Student: How can a small protein hold on to a site where oily side chains lie among charged ones, beside a strand whose backbone offers hydrogen bonds? The target is the UPF0235 protein C15orf40 homolog from Endopterygota, possibly just one domain of it.

Its sequence is: MYITNTYMRRFFQISSSVMSKSKSKKAAAPTTQSPAPNNDPIQADKNGNICIRILAKPGAKNNGITDISTEGVGVQIAAPPSEGEANAELVKYLSKVLQLRKSDVSLGKGSRSRNKIVMVSKGVTTMEAIKELIQKEIES

The starting minibinder, our first template, is: ESERERRERYMRYFPYFQQEFPGGEDTIEIPISEATREEYTAIAYLMWNGYLKRMRVNRDENGNIESIELERYRPQ

Structure prediction before any mutation:
């Protein structure tokens, strides 16, 4: 715990050094920007529908985005862990987050598992818009 | 501020994730009290644009964020 907190202060240099324009010689070390790996949890299918890999976590007090990884977007769901209720709440929640009608959002497969595919109809939004809206939900 | 300028501002945070982490680890936990809103927003930008491998949001019992756990791609 203490080491983590001390590291955080050094990691971002939160102290006053950011407030000055004291420029020493910048190391021209080649900080090559790594390309994105091809394992985004949000992908278009062959027909142009957008598929979102979801890790569903029912039984929460509140709906919310819990994590983002190659495994999927983790969503805690304010519904009992019964499959029908959790699925309905997931679709309802994501429709609100994405500012879409419920008819534009459906479950693709895996209705009995926590690894779900949420399908968004082609032509109603973009992958970039979905990412932006999920980011806004996390930041709210 | 233009989109290009906003992107450049957030990308200034990427080198911090290329430096050596304590103990040679690739994961760090950032308490929300230790990160500014700007830093948190830049981290989310890096995650969605493929510069970070994983982001996990830890919440308290009321749903408020306590910390974020970040996993980087190991630098080569």
């Amino acid at each position: 715990m203490y080491i983590t907190n001390t590291y955080m202060r050094r990691f971002f240099q939160i102290s006053s050094s950011v407030m000055s324009k004291s420029k020493s010689k910048k190391a021209a070390a080649p900080t090559t920007q790594s390309p994105a790996p091809n394992n985004d949890p949000i992908q278009a299918d062959k027909n142009g529908n957008i598929c979102i890999r979801i890790l569903a976590k029912p039984g929460a007090k509140n709906n919310g985005i819990t994590d983002i990884s190659t495994e999927g977007v983790g969503v805690q769901i304010a519904a009992p862990p019964s499959e029908g209720e959790a699925n309905a709440e997931l679709v309802k929640y994501l429709s609100k987050v994405l500012q879409l009608r419920k008819s534009d959002v459906s479950l693709g497969k895996g209705s009995r598992s926590r690894n779900k595919i949420v399908m968004v109809s082609k032509g109603v939004t973009t992958m970039e818009a979905i990412k932006e809206l999920i980011q806004k939900e996390i930041e709210s | 501020e233009s989109e290009r300028e906003r992107r450049e501002r957030y990308m200034r945070y990427f080198p911090y994730f290329q430096q050596e982490f304590p103990g040679g680890e690739d994961t760090i936990e950032i308490p929300i009290s230790e990160a500014t809103r700007e830093e948190y927003t830049a981290i989310a930008y890096l995650m969605w644009n493929g510069y970070l491998k994983r982001m996990r949001v830890n919440r308290d019992e009321n749903g408020n964020i306590e910390s974020i756990e970040l996993e980087r791609y190991r630098p080569q």

Tutor: Every structure and binding effect here is computed, and none of these binders has been made or measured. Each variant is compared with the template, the best design so far.

Student: What does W to E at position 48, in the binder's second helix, do?

Tutor: Predicted binding is weaker. The tryptophan rests against target I42, I68, K131, I134 and Q135, whereas the glutamate variant cannot be placed reliably. A short, charged side chain probably suits that largely nonpolar surface poorly.

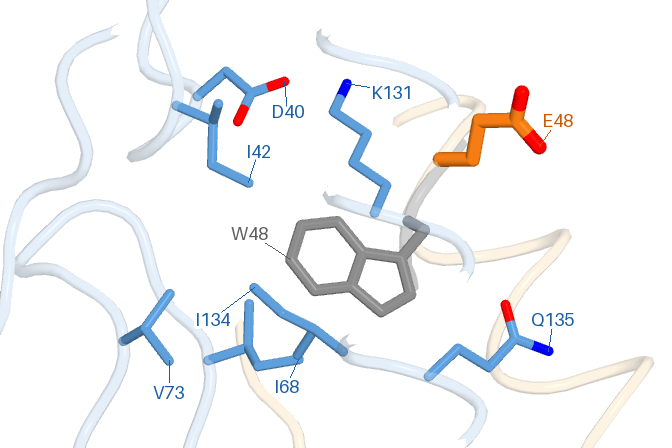
W to E at position 48, laid onto the template's pose, with the old side chain gray, the new one orange and target residues, including I42, I68 and K131, blue. The close-ups each come from a single predicted structure, whose polar contacts are dashed; the discussion ignores those that don't recur across predictions.

Student: And E to Y at position 39, in the same helix?

Tutor: Predicted binding is about the same. Glutamate touches target F12, while tyrosine reaches M8 and F11. The binder shifts and its I30 and I43 leave target F12, so gains may offset losses.

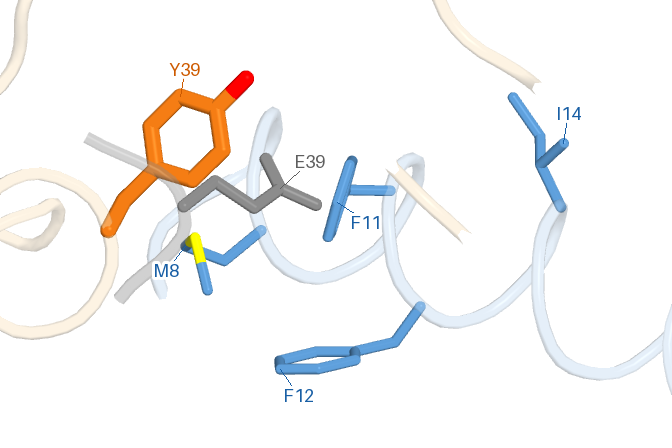
E to Y at position 39, with target M8, F11 and F12.

Student: What about I to L at position 30, in the first strand?

Tutor: Little changes in predicted binding. The binder moves, and this side chain trades target M8 and F12 for Y7 and F11, similarly hydrophobic partners.

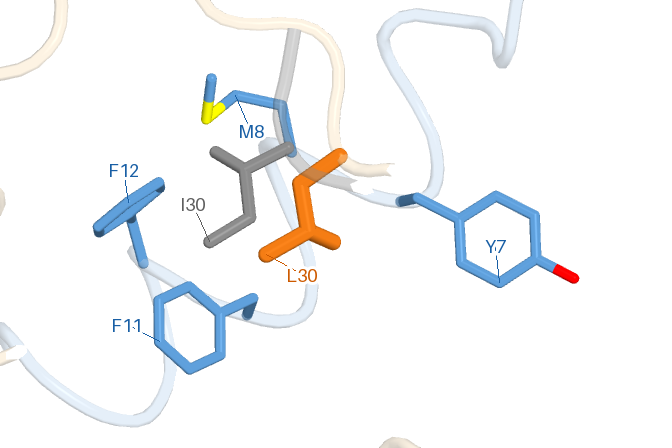
I to L at position 30, with target Y7, M8, F11 and F12.

Student: How does A to M at position 44, in the second helix, fare?

Tutor: Predicted binding is stronger, and this variant becomes the template. Alanine meets only target Q135; methionine keeps that contact and reaches I68 too. Its longer nonpolar chain plausibly fills space that alanine leaves empty.

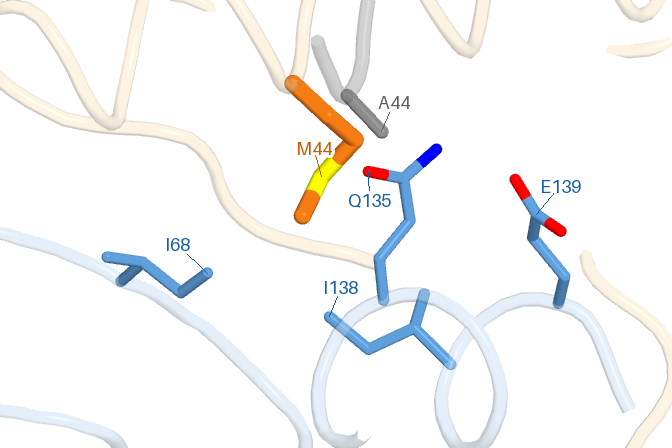
A to M at position 44, with target I68 and Q135.

Student: And A to L at position 35, in the loop before that helix?

Tutor: This mutation strengthens predicted binding and is carried forward. Alanine has no steady partner, while leucine grazes target M8 and F12. Elsewhere, binder P22 gains contact with target M1, and binder V57 with target T66. Extra nonpolar cover may help, though so light a touch is only a partial explanation.

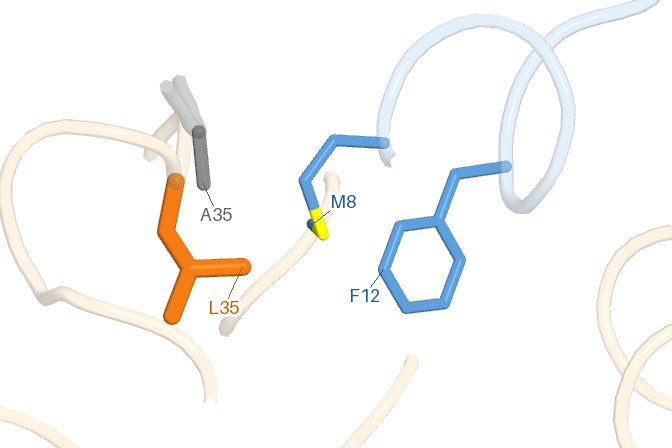
A to L at position 35, with target M8 and F12.

Student: What does W to E at position 48 do on this template?

Tutor: Predicted binding is much weaker. Tryptophan here lies against target I42, I68, V73, K131 and I134, and with glutamate no reliable arrangement emerges. The retained mutations apparently cannot make up for the missing ring.

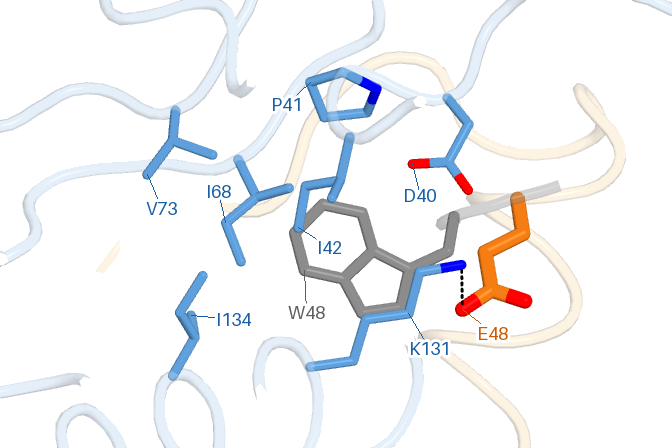
W to E at position 48, with target I42, I68, V73 and I134.

Student: What about I to R at position 30?

Tutor: Predicted binding stays roughly level. Isoleucine touches target M8, while arginine finds no lasting partner and the binder shifts. That contact seems dispensable.

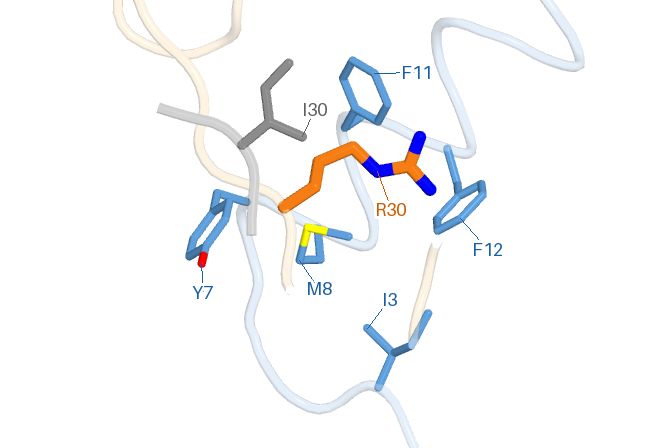
I to R at position 30, with target M8, F11 and F12.

Student: And I to R at position 43, in the second helix?

Tutor: There is no clear change in predicted binding. Isoleucine has no steady contact, and arginine only brushes target F11. As the binder moves, its G50 and K53 gain backbone hydrogen bonds with target A36 and T70, perhaps balancing contacts lost at target M1 and M8.

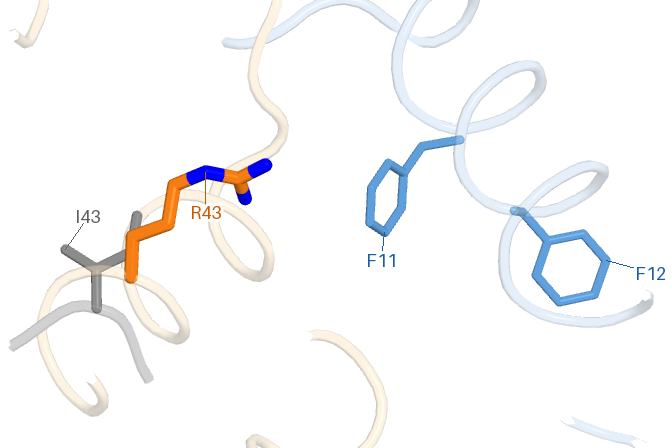
I to R at position 43, with target F11 and F12.

Student: How about W to Q at position 48?

Tutor: It weakens predicted binding. Glutamine touches target K131 and forms hydrogen bonds with it, but loses tryptophan's contacts with I42, I68, V73 and I134. Polar bonds seem a poor exchange for that hydrophobic cluster.

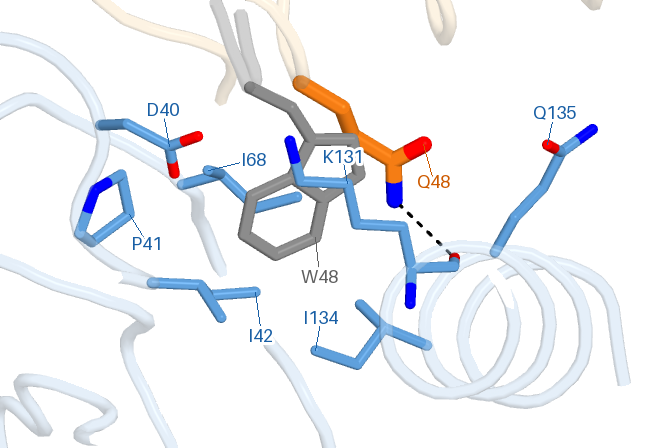
W to Q at position 48, with target I42, I68 and K131.

Student: What follows from Y to V at position 13, in the first helix?

Tutor: Predicted binding is essentially unchanged. Tyrosine leans on target F12; valine meets S15 instead as the binder shifts, and binder Y16 loses target F11. An aromatic ring appears optional at position 13.

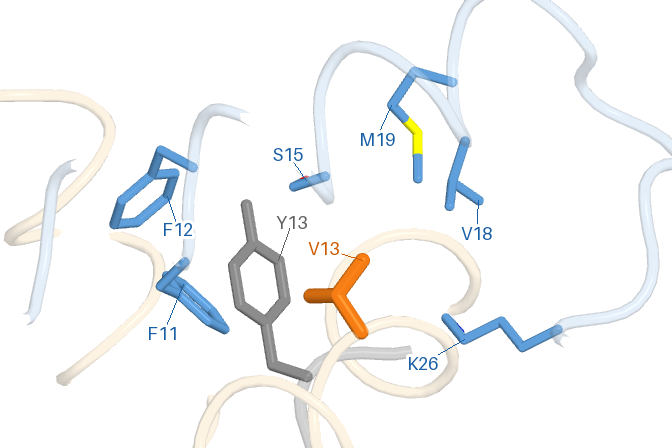
Y to V at position 13, with target F11, F12 and S15.

Student: And I to V at position 65, in a binder loop?

Tutor: Binding is predicted to be stronger, making this the new template. Isoleucine presses against target I138, which the smaller valine only skims. Binder R59 moves its hydrogen bond from the backbone of target I138 to that of the target's own I65. Less bulk may let the neighboring strand settle, but the contacts leave the cause uncertain.

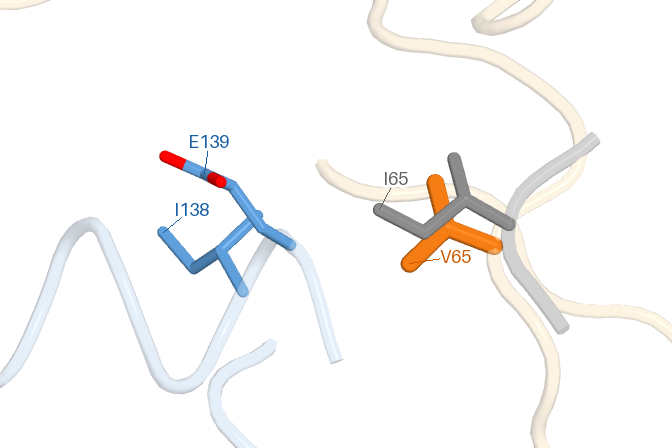
I to V at position 65, with target I138 and E139.

Student: With that valine in place, what does W to E at position 48 give?

Tutor: Far weaker predicted binding. The template's tryptophan spans target P41, I42, I68, V73, K131 and I134. In a shifted complex, glutamate forms a salt bridge with target K131 but also sits near the negatively charged D40. Lost packing and charge repulsion probably outweigh the bridge.

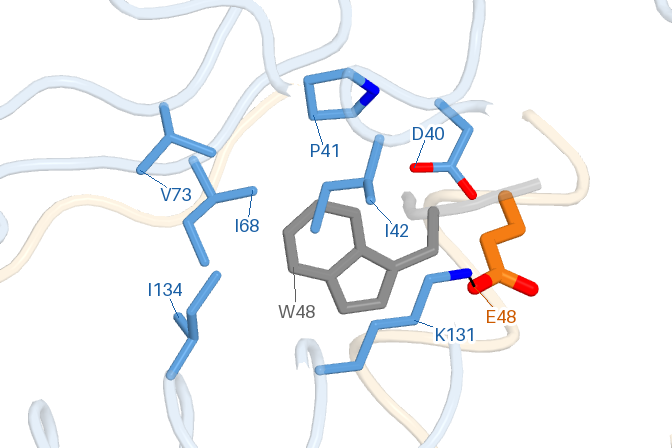
W to E at position 48, with target D40, I42 and K131.

Student: What about W to M at position 48?

Tutor: Predicted binding is weaker. Methionine keeps target I68, K131 and I134 but misses P41, I42 and V73. Being hydrophobic seems insufficient without the breadth of tryptophan's flat rings.

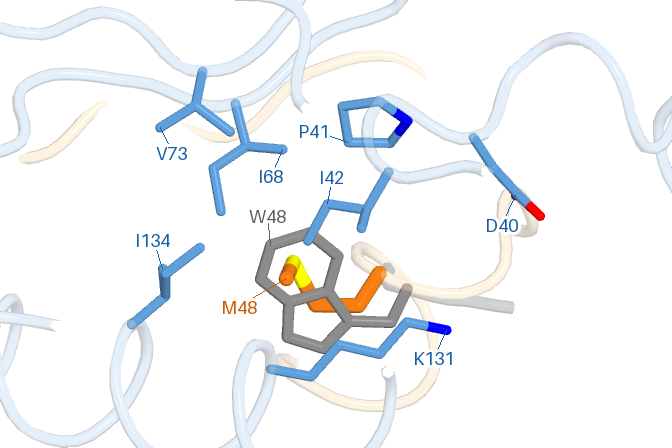
W to M at position 48, with target P41, I42, I68 and V73.

Student: And W to R at position 48?

Tutor: Predicted binding weakens sharply. The binder shifts, and of tryptophan's partners arginine retains only target K131. That brings two positive charges together, likely adding repulsion to the loss of packing.

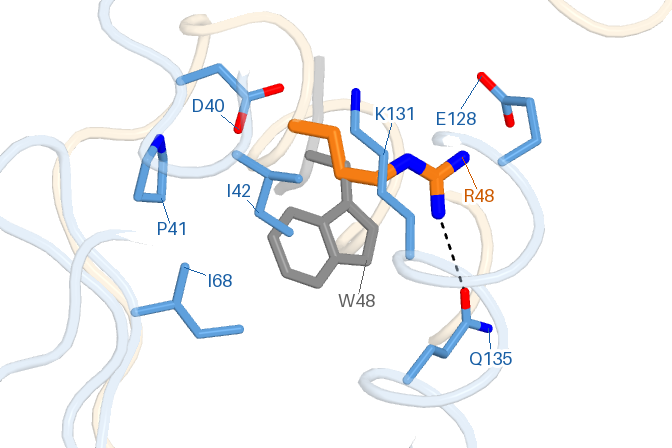
W to R at position 48, with target D40, I68 and K131.

Student: How does K to H at position 53, in the second strand, fare?

Tutor: This variant has weaker predicted binding. Lysine lightly touches target I68, S69 and T70, while histidine makes backbone and side-chain hydrogen bonds with T70. Those contacts don't explain the decline.

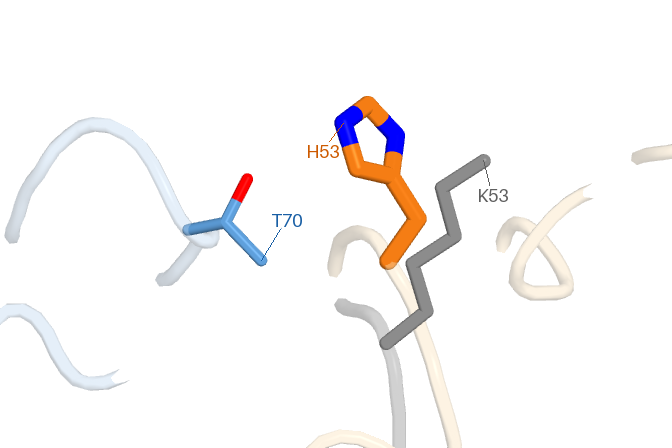
K to H at position 53, with target T70.

Student: What does W to K at position 48 do?

Tutor: It makes predicted binding much weaker. The binder moves, and tryptophan's packing gives way to a backbone hydrogen bond with target N39. Binder Y40 also loses target Q135 and E139. Lysine's charged tip is presumably ill suited to the hydrophobic cluster.

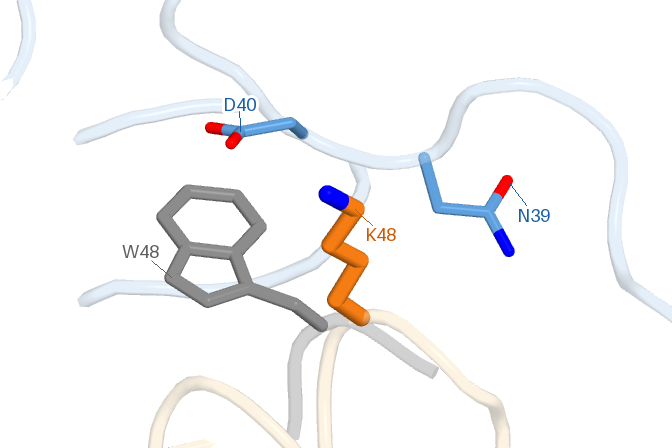
W to K at position 48, with the old binder laid onto the new pose, beside target N39 and D40.

Student: And F to H at position 14, in the first helix?

Tutor: Predicted binding holds about steady. Phenylalanine has no consistent partner in this template, and histidine just grazes target P30, so neither seems to contribute much.

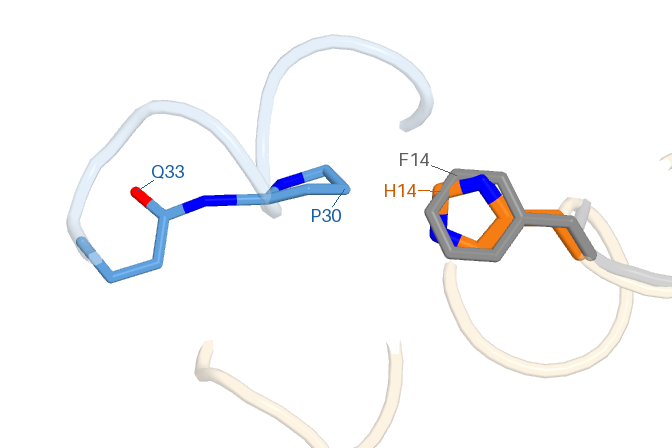
F to H at position 14, with target P30 and Q33.

Student: Which design comes out best overall?

Tutor: The one combining A to M at position 44, A to L at position 35 and I to V at position 65. Its predicted binding is far stronger than the starting design's, and its interface is modelled with confidence.

Its sequence is: ESERERRERYMRYFPYFQQEFPGGEDTIEIPISELTREEYTAIMYLMWNGYLKRMRVNRDENGNVESIELERYRPQ

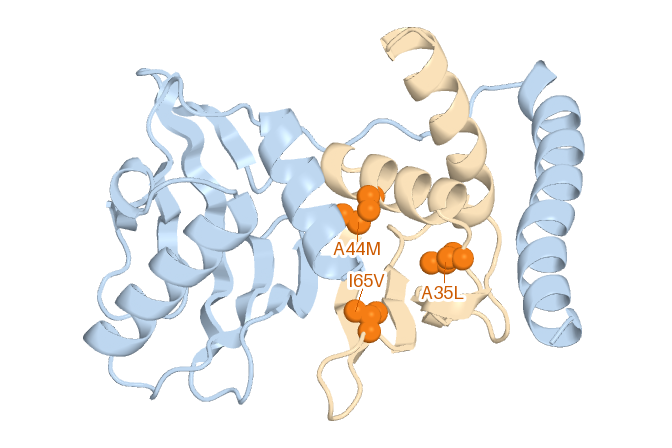
The whole final complex, with the target pale blue, the binder pale orange and the mutated L35, M44 and V65 as orange spheres.

Student: So what does this target want from a binder?

Tutor: Above all, the predictions favor tryptophan at binder position 48, covering the target's hydrophobic cluster around I42, I68, V73 and I134. They also favor longer nonpolar side chains over alanine at 44 and 35, valine over isoleucine at 65, and lysine over histidine at 53.

In the modelled complex, binder M55 and V57 pair backbone to backbone with target I68 and T66, and binder R37, E39 and R54 form salt bridges with target E139, R9 and D67, though no variant isolates the worth of those bonds. Binder positions 13, 14, 30, 39 and 43 tolerate the mutations tried. What the predictions most clearly advise against is replacing W48, whether with methionine, glutamine or, especially, a charged side chain.